The binder covers a mostly helical face of an alkaline-shock protein from unclassified Deltaproteobacteria, where nonpolar side chains lie beside charged residues and loops. It is a 79-residue minibinder that meets this surface with its first and fourth helices.

Target sequence: MSATKTAPTYAGQTVMADQVIETIAGVAAREVDGIYQLGKGALRHALGRVTGSAETTQGVRVEVGKKEVAIDLDVVVEYGRNIREVAHQVRALVNDRIEQMTGLNVKEVNINVVDIHFETIKEVAPLTRVE

Starting binder: SDEEFLSDKEILLAILQILLNVPRREMRREFRRVRRRVENEEVREKIDEIRRIVKEEGDEKAMYRRAMDVTLEVNRILQ

Co-folded model of the target and the binder:
């Protein structure tokens, strides 16, 4: 038999807390200059579905204990940025946001730089040519 | 019965999920949908503030930062 003690109640609440923490960390990372995106690529609305319902915090993984959390982030950094400095800023802000919103102690924030985004010439399509 | 209102935990998660997963140009609509399901008037006002930030802030990083600051205020209200 599944040897989970009190798993139904605690598991449900843990999943809720994990998702909140994942989402806070993800948004906090986006606040930082030098972060191009989380994970490997921005989700386009492929197949007409909005990804983000079940387990959709791309590039964010958390382990939540009773009083502390560990966070792993996959990020794409903009070319030409000081990667160590950007990672340091992400760690600091994620720590701040999590502690401010949840009160949990952040044991560690691990930053994995999975790619470097080179400046694309993604200029504004000539949206202003009508003037 | 009017069971359409979100609980406190659902409100906070909805705001954060919109900020994380919704393309910016669609955020104001999604925040309006959440707002309709919020009973607390102080929180409704904060959601309106986030909607203004999303509309008016020209720098994307500043938009996220300011919206998160307001989300922290929502969290304090709901505690």
């Amino acid at each position: 038999m599944s040897a989970t003690k009190t798993a139904p109640t605690y598991a449900g609440q843990t999943v809720m807390a994990d998702q909140v923490i994942e989402t806070i960390a993800g948004v906090a990372a986006r606040e930082v200059d030098g972060i191009y995106q989380l994970g490997k690529g921005a989700l386009r609305h492929a197949l007409g579905r909005v990804t983000g319902s079940a387990e959709t915090t791309q590039g964010v993984r958390v382990e939540v204990g009773k009083k502390e959390v560990a966070i792993d982030l996959d990020v794409v950094v903009e070319y030409g940025r000081n990667i160590r400095e950007v990672a340091h800023q992400v760690r600091a802000l994620v720590n701040d946001r999590i502690e401010q919103m949840t009160g949990l102690n952040v044991k560690e924030v691990n930053i994995n730089v999975v790619d470097i985004h080179f400046e694309t010439i993604k200029e504004v399509a000539p949206l202003t040519r009508v003037e | 019965s009017d069971e359409e209102f979100l609980s406190d935990k659902e409100i906070l998660l909805a705001i954060l999920q919109i900020l994380l997963n919704v393309p910016r140009r669609e955020m104001r609509r999604e925040f309006r949908r959440v707002r309709r399901r919020v009973e607390n008037e102080e929180v409704r006002e904060k959601i309106d503030e986030i909607r203004r930030i999303v509309k008016e802030e020209g720098d994307e990083k500043a938009m996220y930062r300011r919206a998160m600051d307001v989300t922290l205020e929502v969290n304090r209200i709901l505690q």

Every structure and effect described here comes from a prediction model, and no binding was measured. Each step mutates the parent, the best design so far.

## Step 1: Leu16Met

Leu16, on the binder's first helix, packs against target Thr23 and Ile24. With methionine there, predicted affinity decreases sharply, and the model cannot place the binder reliably. A longer, more flexible side chain may fit this spot poorly.

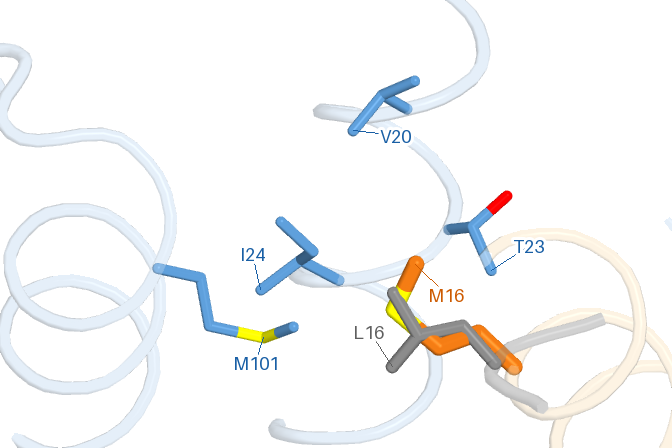
Leu16Met near target Thr23 and Ile24, with the old side chain gray, the new one orange and target residues blue. Here and below, any dashes link polar atoms that lie close in one sampled model; only those that persist from model to model count as bonds in the text.

## Step 2: Leu16Gln

The same leucine, resting on target Thr23 and Ile24, becomes glutamine. The variant ranks level with the parent and is not kept. The binder sits differently, with Gln16 hydrogen bonding to target Thr23, Thr57 and the Gln19 backbone. These bonds may offset the lost packing, an option methionine lacks.

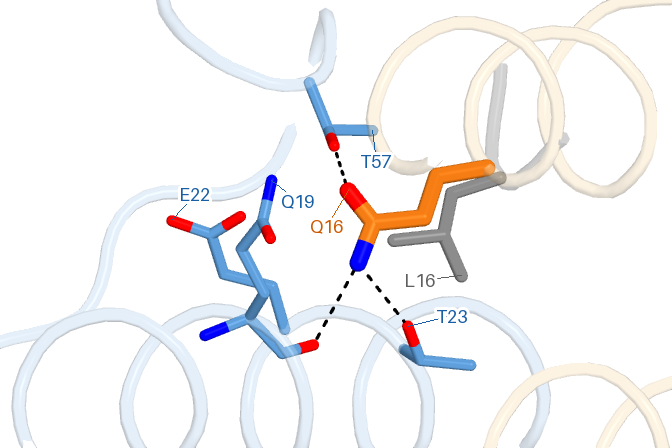
Leu16Gln near target Gln19, Thr23 and Thr57, with the old binder overlaid on the new pose.

## Step 3: Leu20Ile + Asn75Tyr

In the first helix, Leu20 lies against target Thr23, Gly26, Val27, Arg30 and Thr57. In the fourth, Asn75 hydrogen bonds to the target's Met101 backbone. The pair is far inferior by the score. No dependable pose emerges, and either mutation could be responsible.

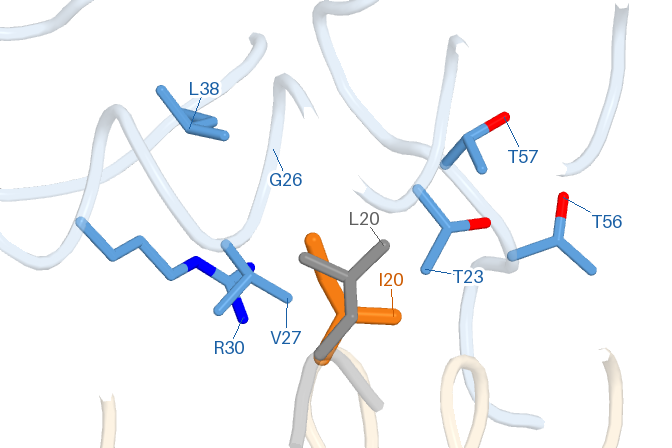
Leu20Ile beside target Thr23, Gly26, Val27 and Arg30.

## Step 4: Leu20His

Histidine alone now replaces Leu20 in the patch around target Gly26 and Val27. Predicted affinity is essentially unchanged, so the parent stays. His20 still packs on target Thr23, Gly26 and Thr57, and adds a hydrogen bond to Arg30 that may compensate for losing Val27.

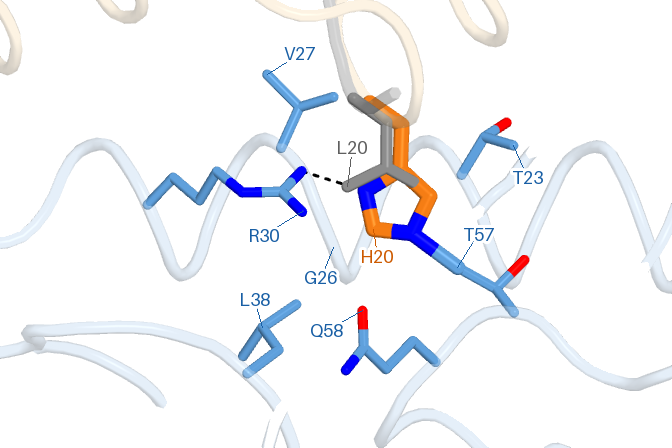
Leu20His among target Thr23, Gly26, Arg30 and Thr57.

## Step 5: Asp69Met + Leu72Glu

On the fourth helix, Asp69 forms a salt bridge with target Arg97, and Leu72 packs on target Gln100 and Met101. Together the mutations are expected to reduce affinity greatly, and the binder's placement becomes uncertain. Removing a charge pair and putting a charge beside methionine could each be costly.

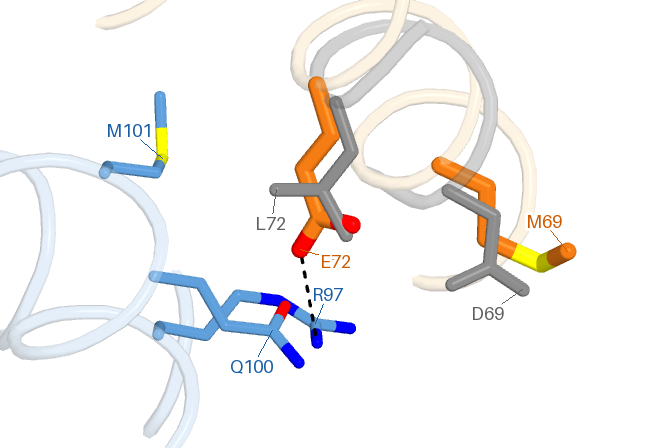
Asp69Met + Leu72Glu near target Arg97, Gln100 and Met101.

## Step 6: Lys61Ile

Lys61, early in the fourth helix, hydrogen bonds to the backbone of target Arg30, Val32 and Ile35. The isoleucine variant ranks far lower and has no reliable pose. Lysine's amino group can donate to backbone carbonyls where a target helix ends, which a hydrocarbon side chain cannot do.

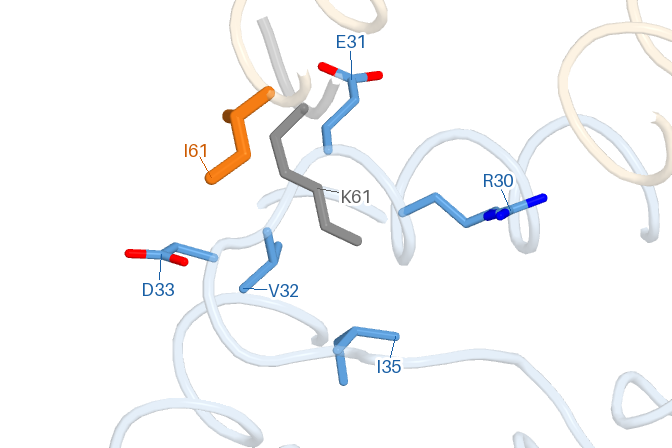
Lys61Ile beside target Arg30, Val32 and Ile35.

## Step 7: Asn21Ser + Met68Tyr

Asn21, in the first helix, has no lasting target contact, while Met68, in the fourth, packs among target Val27, Glu31, Arg97 and Met101. Predicted affinity decreases steeply. The binder shifts, with Ser21 bonding to target Glu31 and Tyr68 lying on Val20, Ile24, Met101 and Thr102. Binder Leu19 and Leu20 lose packing. The bulky ring may force this movement, though its effect is not isolated.

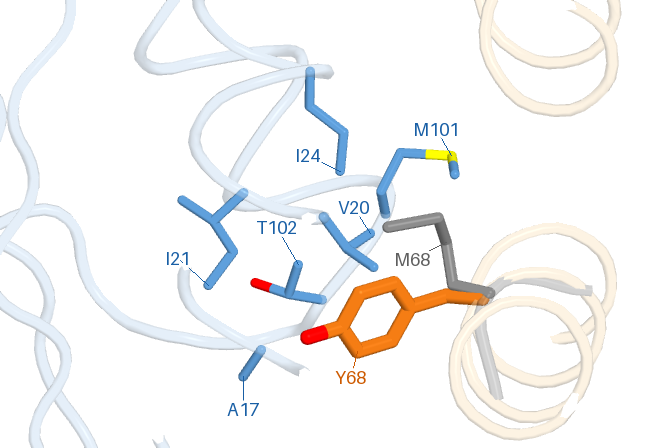
Met68Tyr near target Val20, Ile24 and Met101, with the old binder overlaid on the new pose.

## Step 8: Leu20Ser

Leu20, which reaches from target Thr23 to Arg30 and Thr57, shrinks to serine. This is expected to reduce affinity substantially. The pose shifts, and Ser20 touches only target Thr23. Since histidine is tolerated, the position probably needs enough bulk, suitably shaped, to cover the patch.

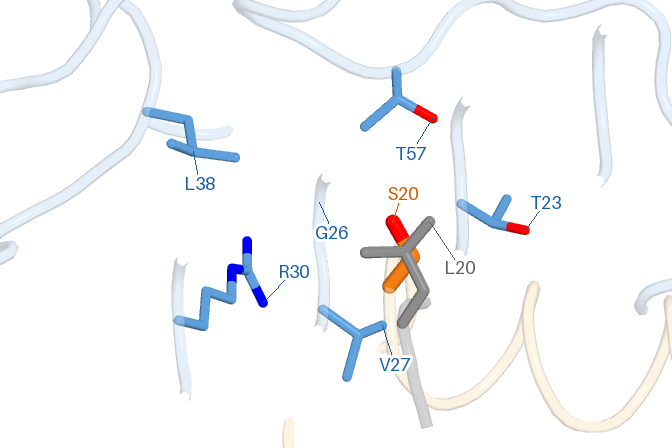
Leu20Ser near target Thr23, Gly26 and Val27.

## Step 9: Lys61Phe + Thr71Met

Lys61 bonds to the target backbone around Val32, and Thr71, farther along the fourth helix, rests on target Met101. The variant is greatly inferior by the score, and the model settles on no trustworthy arrangement. Phenylalanine cannot make lysine's hydrogen bonds, although Thr71Met may contribute too.

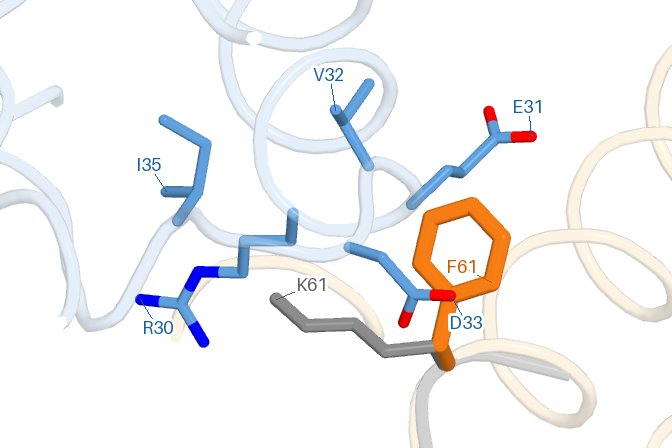
Lys61Phe near target Arg30, Val32 and Ile35, with the variant overlaid on the earlier pose.

## Step 10: Asn21Tyr

Asn21, which makes no consistent contact with the target, becomes tyrosine. Predicted affinity increases, and this design becomes the parent. Tyr21 hydrogen bonds to target Thr57, probably because it can reach a loop that asparagine cannot. Binder Lys9 and Leu13 also gain packing on target Met16, while Gln17 loses its bond to target Thr23 and Leu20 its packing on Arg30.

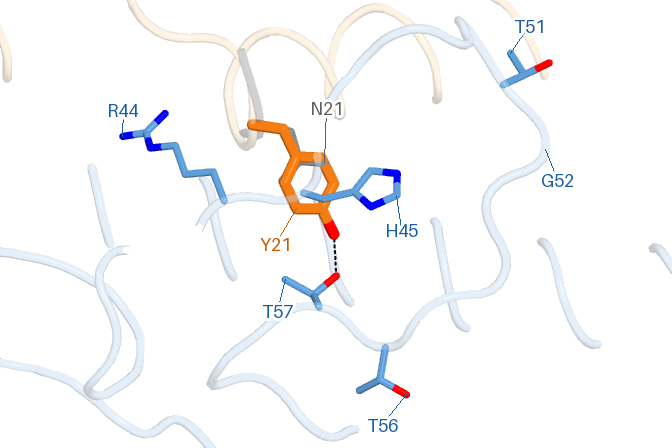
Asn21Tyr near target His45, Thr56 and Thr57.

## Step 11: Gln17Lys + Tyr64Leu

Gln17, in the first helix, now only grazes the target around Thr23 and Val50. Tyr64, in the fourth, hydrogen bonds to target Arg30 and packs on Arg30 and Glu31. The double mutant ranks higher, and both mutations are carried forward. Lys17 packs on target Val50, Leu64 retains contact with Arg30, and binder Arg65 gains a salt bridge to target Asp33. The new packing and charge pair may explain the gain, but neither mutation can be credited alone.

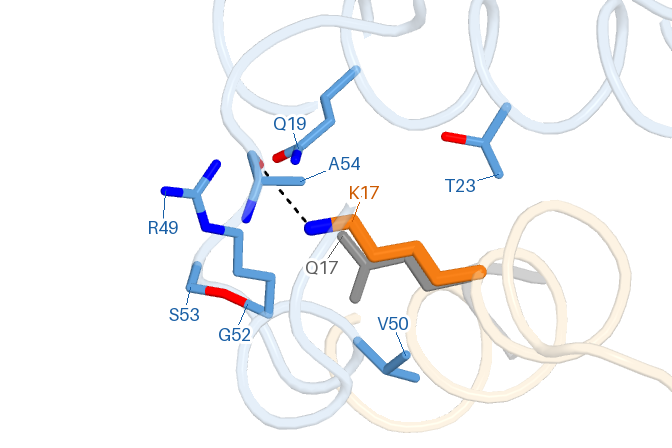
Gln17Lys near target Thr23, Arg49 and Val50.

## Step 12: Asp8Pro

Asp8 sits near the start of the first helix, without a steady target partner. The proline variant is equivalent by the score and is set aside. Pro8 also stays clear of the target, and proline is often tolerated in a helix's first turn.

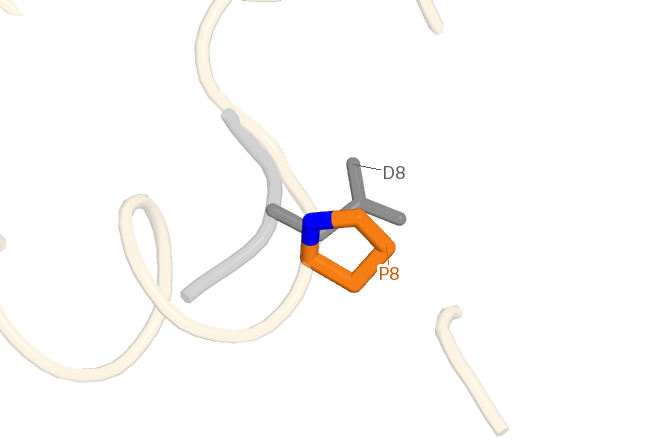
Asp8Pro, with no target residue close enough to draw.

## Step 13: Lys61Leu

In this parent, Lys61 still bonds to the backbone of target Arg30, Val32 and Ile35. With leucine, predicted affinity decreases. Leu61 packs on target Glu31 and Asp33, but the hydrogen bonds disappear, as does binder Arg65's salt bridge. Every nonpolar replacement tried here points to the value of lysine's amino group.

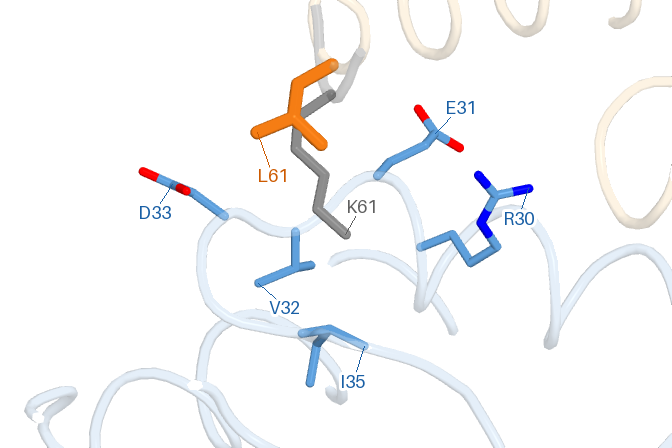
Lys61Leu beside target Glu31, Val32 and Asp33.

## Step 14: Glu60Ile

Glu60, in the fourth helix, forms a salt bridge with target Arg30. Isoleucine is expected to leave affinity about the same, and the parent is retained. Ile60 only brushes the arginine, so the bridge seems to add little, perhaps because water competes for both charges.

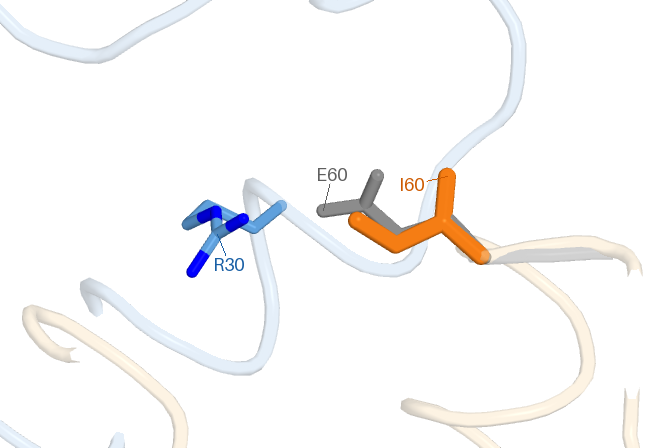
Glu60Ile beside target Arg30.

## Step 15: Arg65Met + Asn75Tyr

Binder Arg65 pairs with target Asp33 and contacts Glu31 and Arg97, while Asn75 bonds to the target's Met101 backbone. The variant ranks much lower. Met65 keeps only a backbone hydrogen bond with Arg97, whereas Tyr75 preserves the Met101 bond and adds packing. Losing arginine's contacts is a plausible cause, but Asn75Tyr also appears in step 3's poorly ranked pair and is never tested alone.

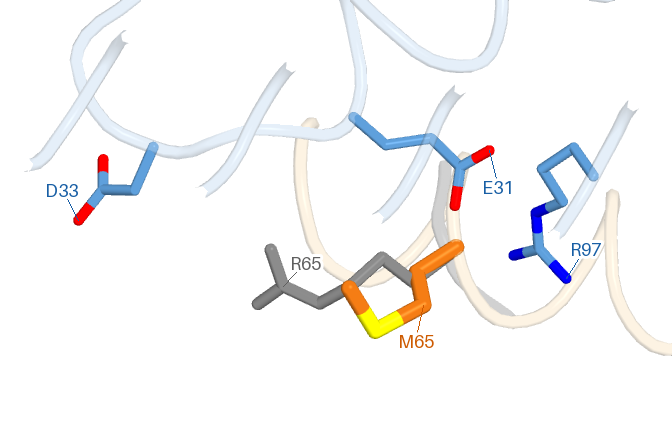
Arg65Met near target Glu31, Asp33 and Arg97.

## Step 16: Leu72Ala

Leu72, lying on target Gln100 and Met101, is trimmed to alanine. Predicted affinity holds roughly steady, and the mutation is not adopted. Ala72 still touches Met101, although binder Met68 and Thr71 no longer do, and Leu13 regains target Met16. A large side chain seems unnecessary here.

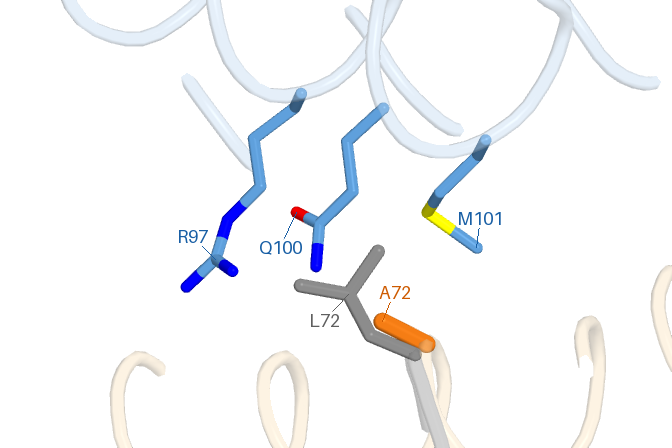
Leu72Ala near target Gln100 and Met101.

## Step 17: Glu4Ser

Glu4 lies in the binder's opening loop and has no regular target contact. The serine variant ranks alongside the parent, which stays. Ser4 finds no partner either, consistent with a position outside the interface.

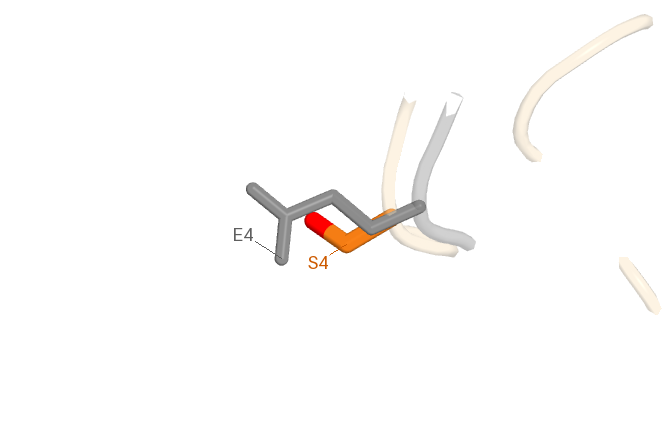
Glu4Ser, with no target residue within drawing range.

## What this target wants

The best design comes from step 11 and carries Gln17Lys + Asn21Tyr + Tyr64Leu. It ranks far higher than the start, with a confidently modelled interface in which Tyr21 packs on target His45 and bonds to the Thr56 backbone.

Final binder: SDEEFLSDKEILLAILKILLYVPRREMRREFRRVRRRVENEEVREKIDEIRRIVKEEGDEKAMLRRAMDVTLEVNRILQ

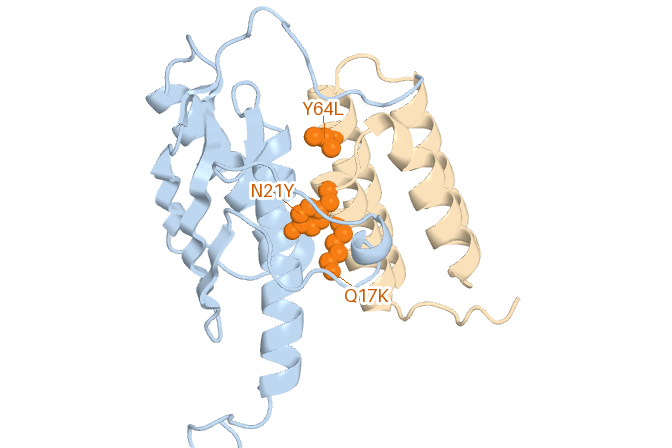
The final complex, with the target pale blue, the binder pale orange and side chains that differ from the start as orange spheres.

On the binder's first helix, the predictions favor leucines at 16 and 20 covering the target from Thr23 to Arg30, and tyrosine at 21 reaching the neighboring loops. Glutamine at 16 and histidine at 20 are tolerated. Lysine at 17 is favored together with leucine at 64.

On the fourth helix, they most clearly favor Lys61 as a donor to the target backbone. Paired mutations also suggest keeping Arg65 opposite target Asp33, Asp69 opposite Arg97, and a flexible, nonpolar Met68 between Val27 and Met101. Binder positions 4, 8 and 60 accept the changes tried, and 72 accepts alanine.

The predictions argue against methionine at 16, a small side chain at 20 and nonpolar residues at 61. With less certainty, they disfavor isoleucine at 20, tyrosine at 68 or 75, methionine at 71 and a negative charge at 72.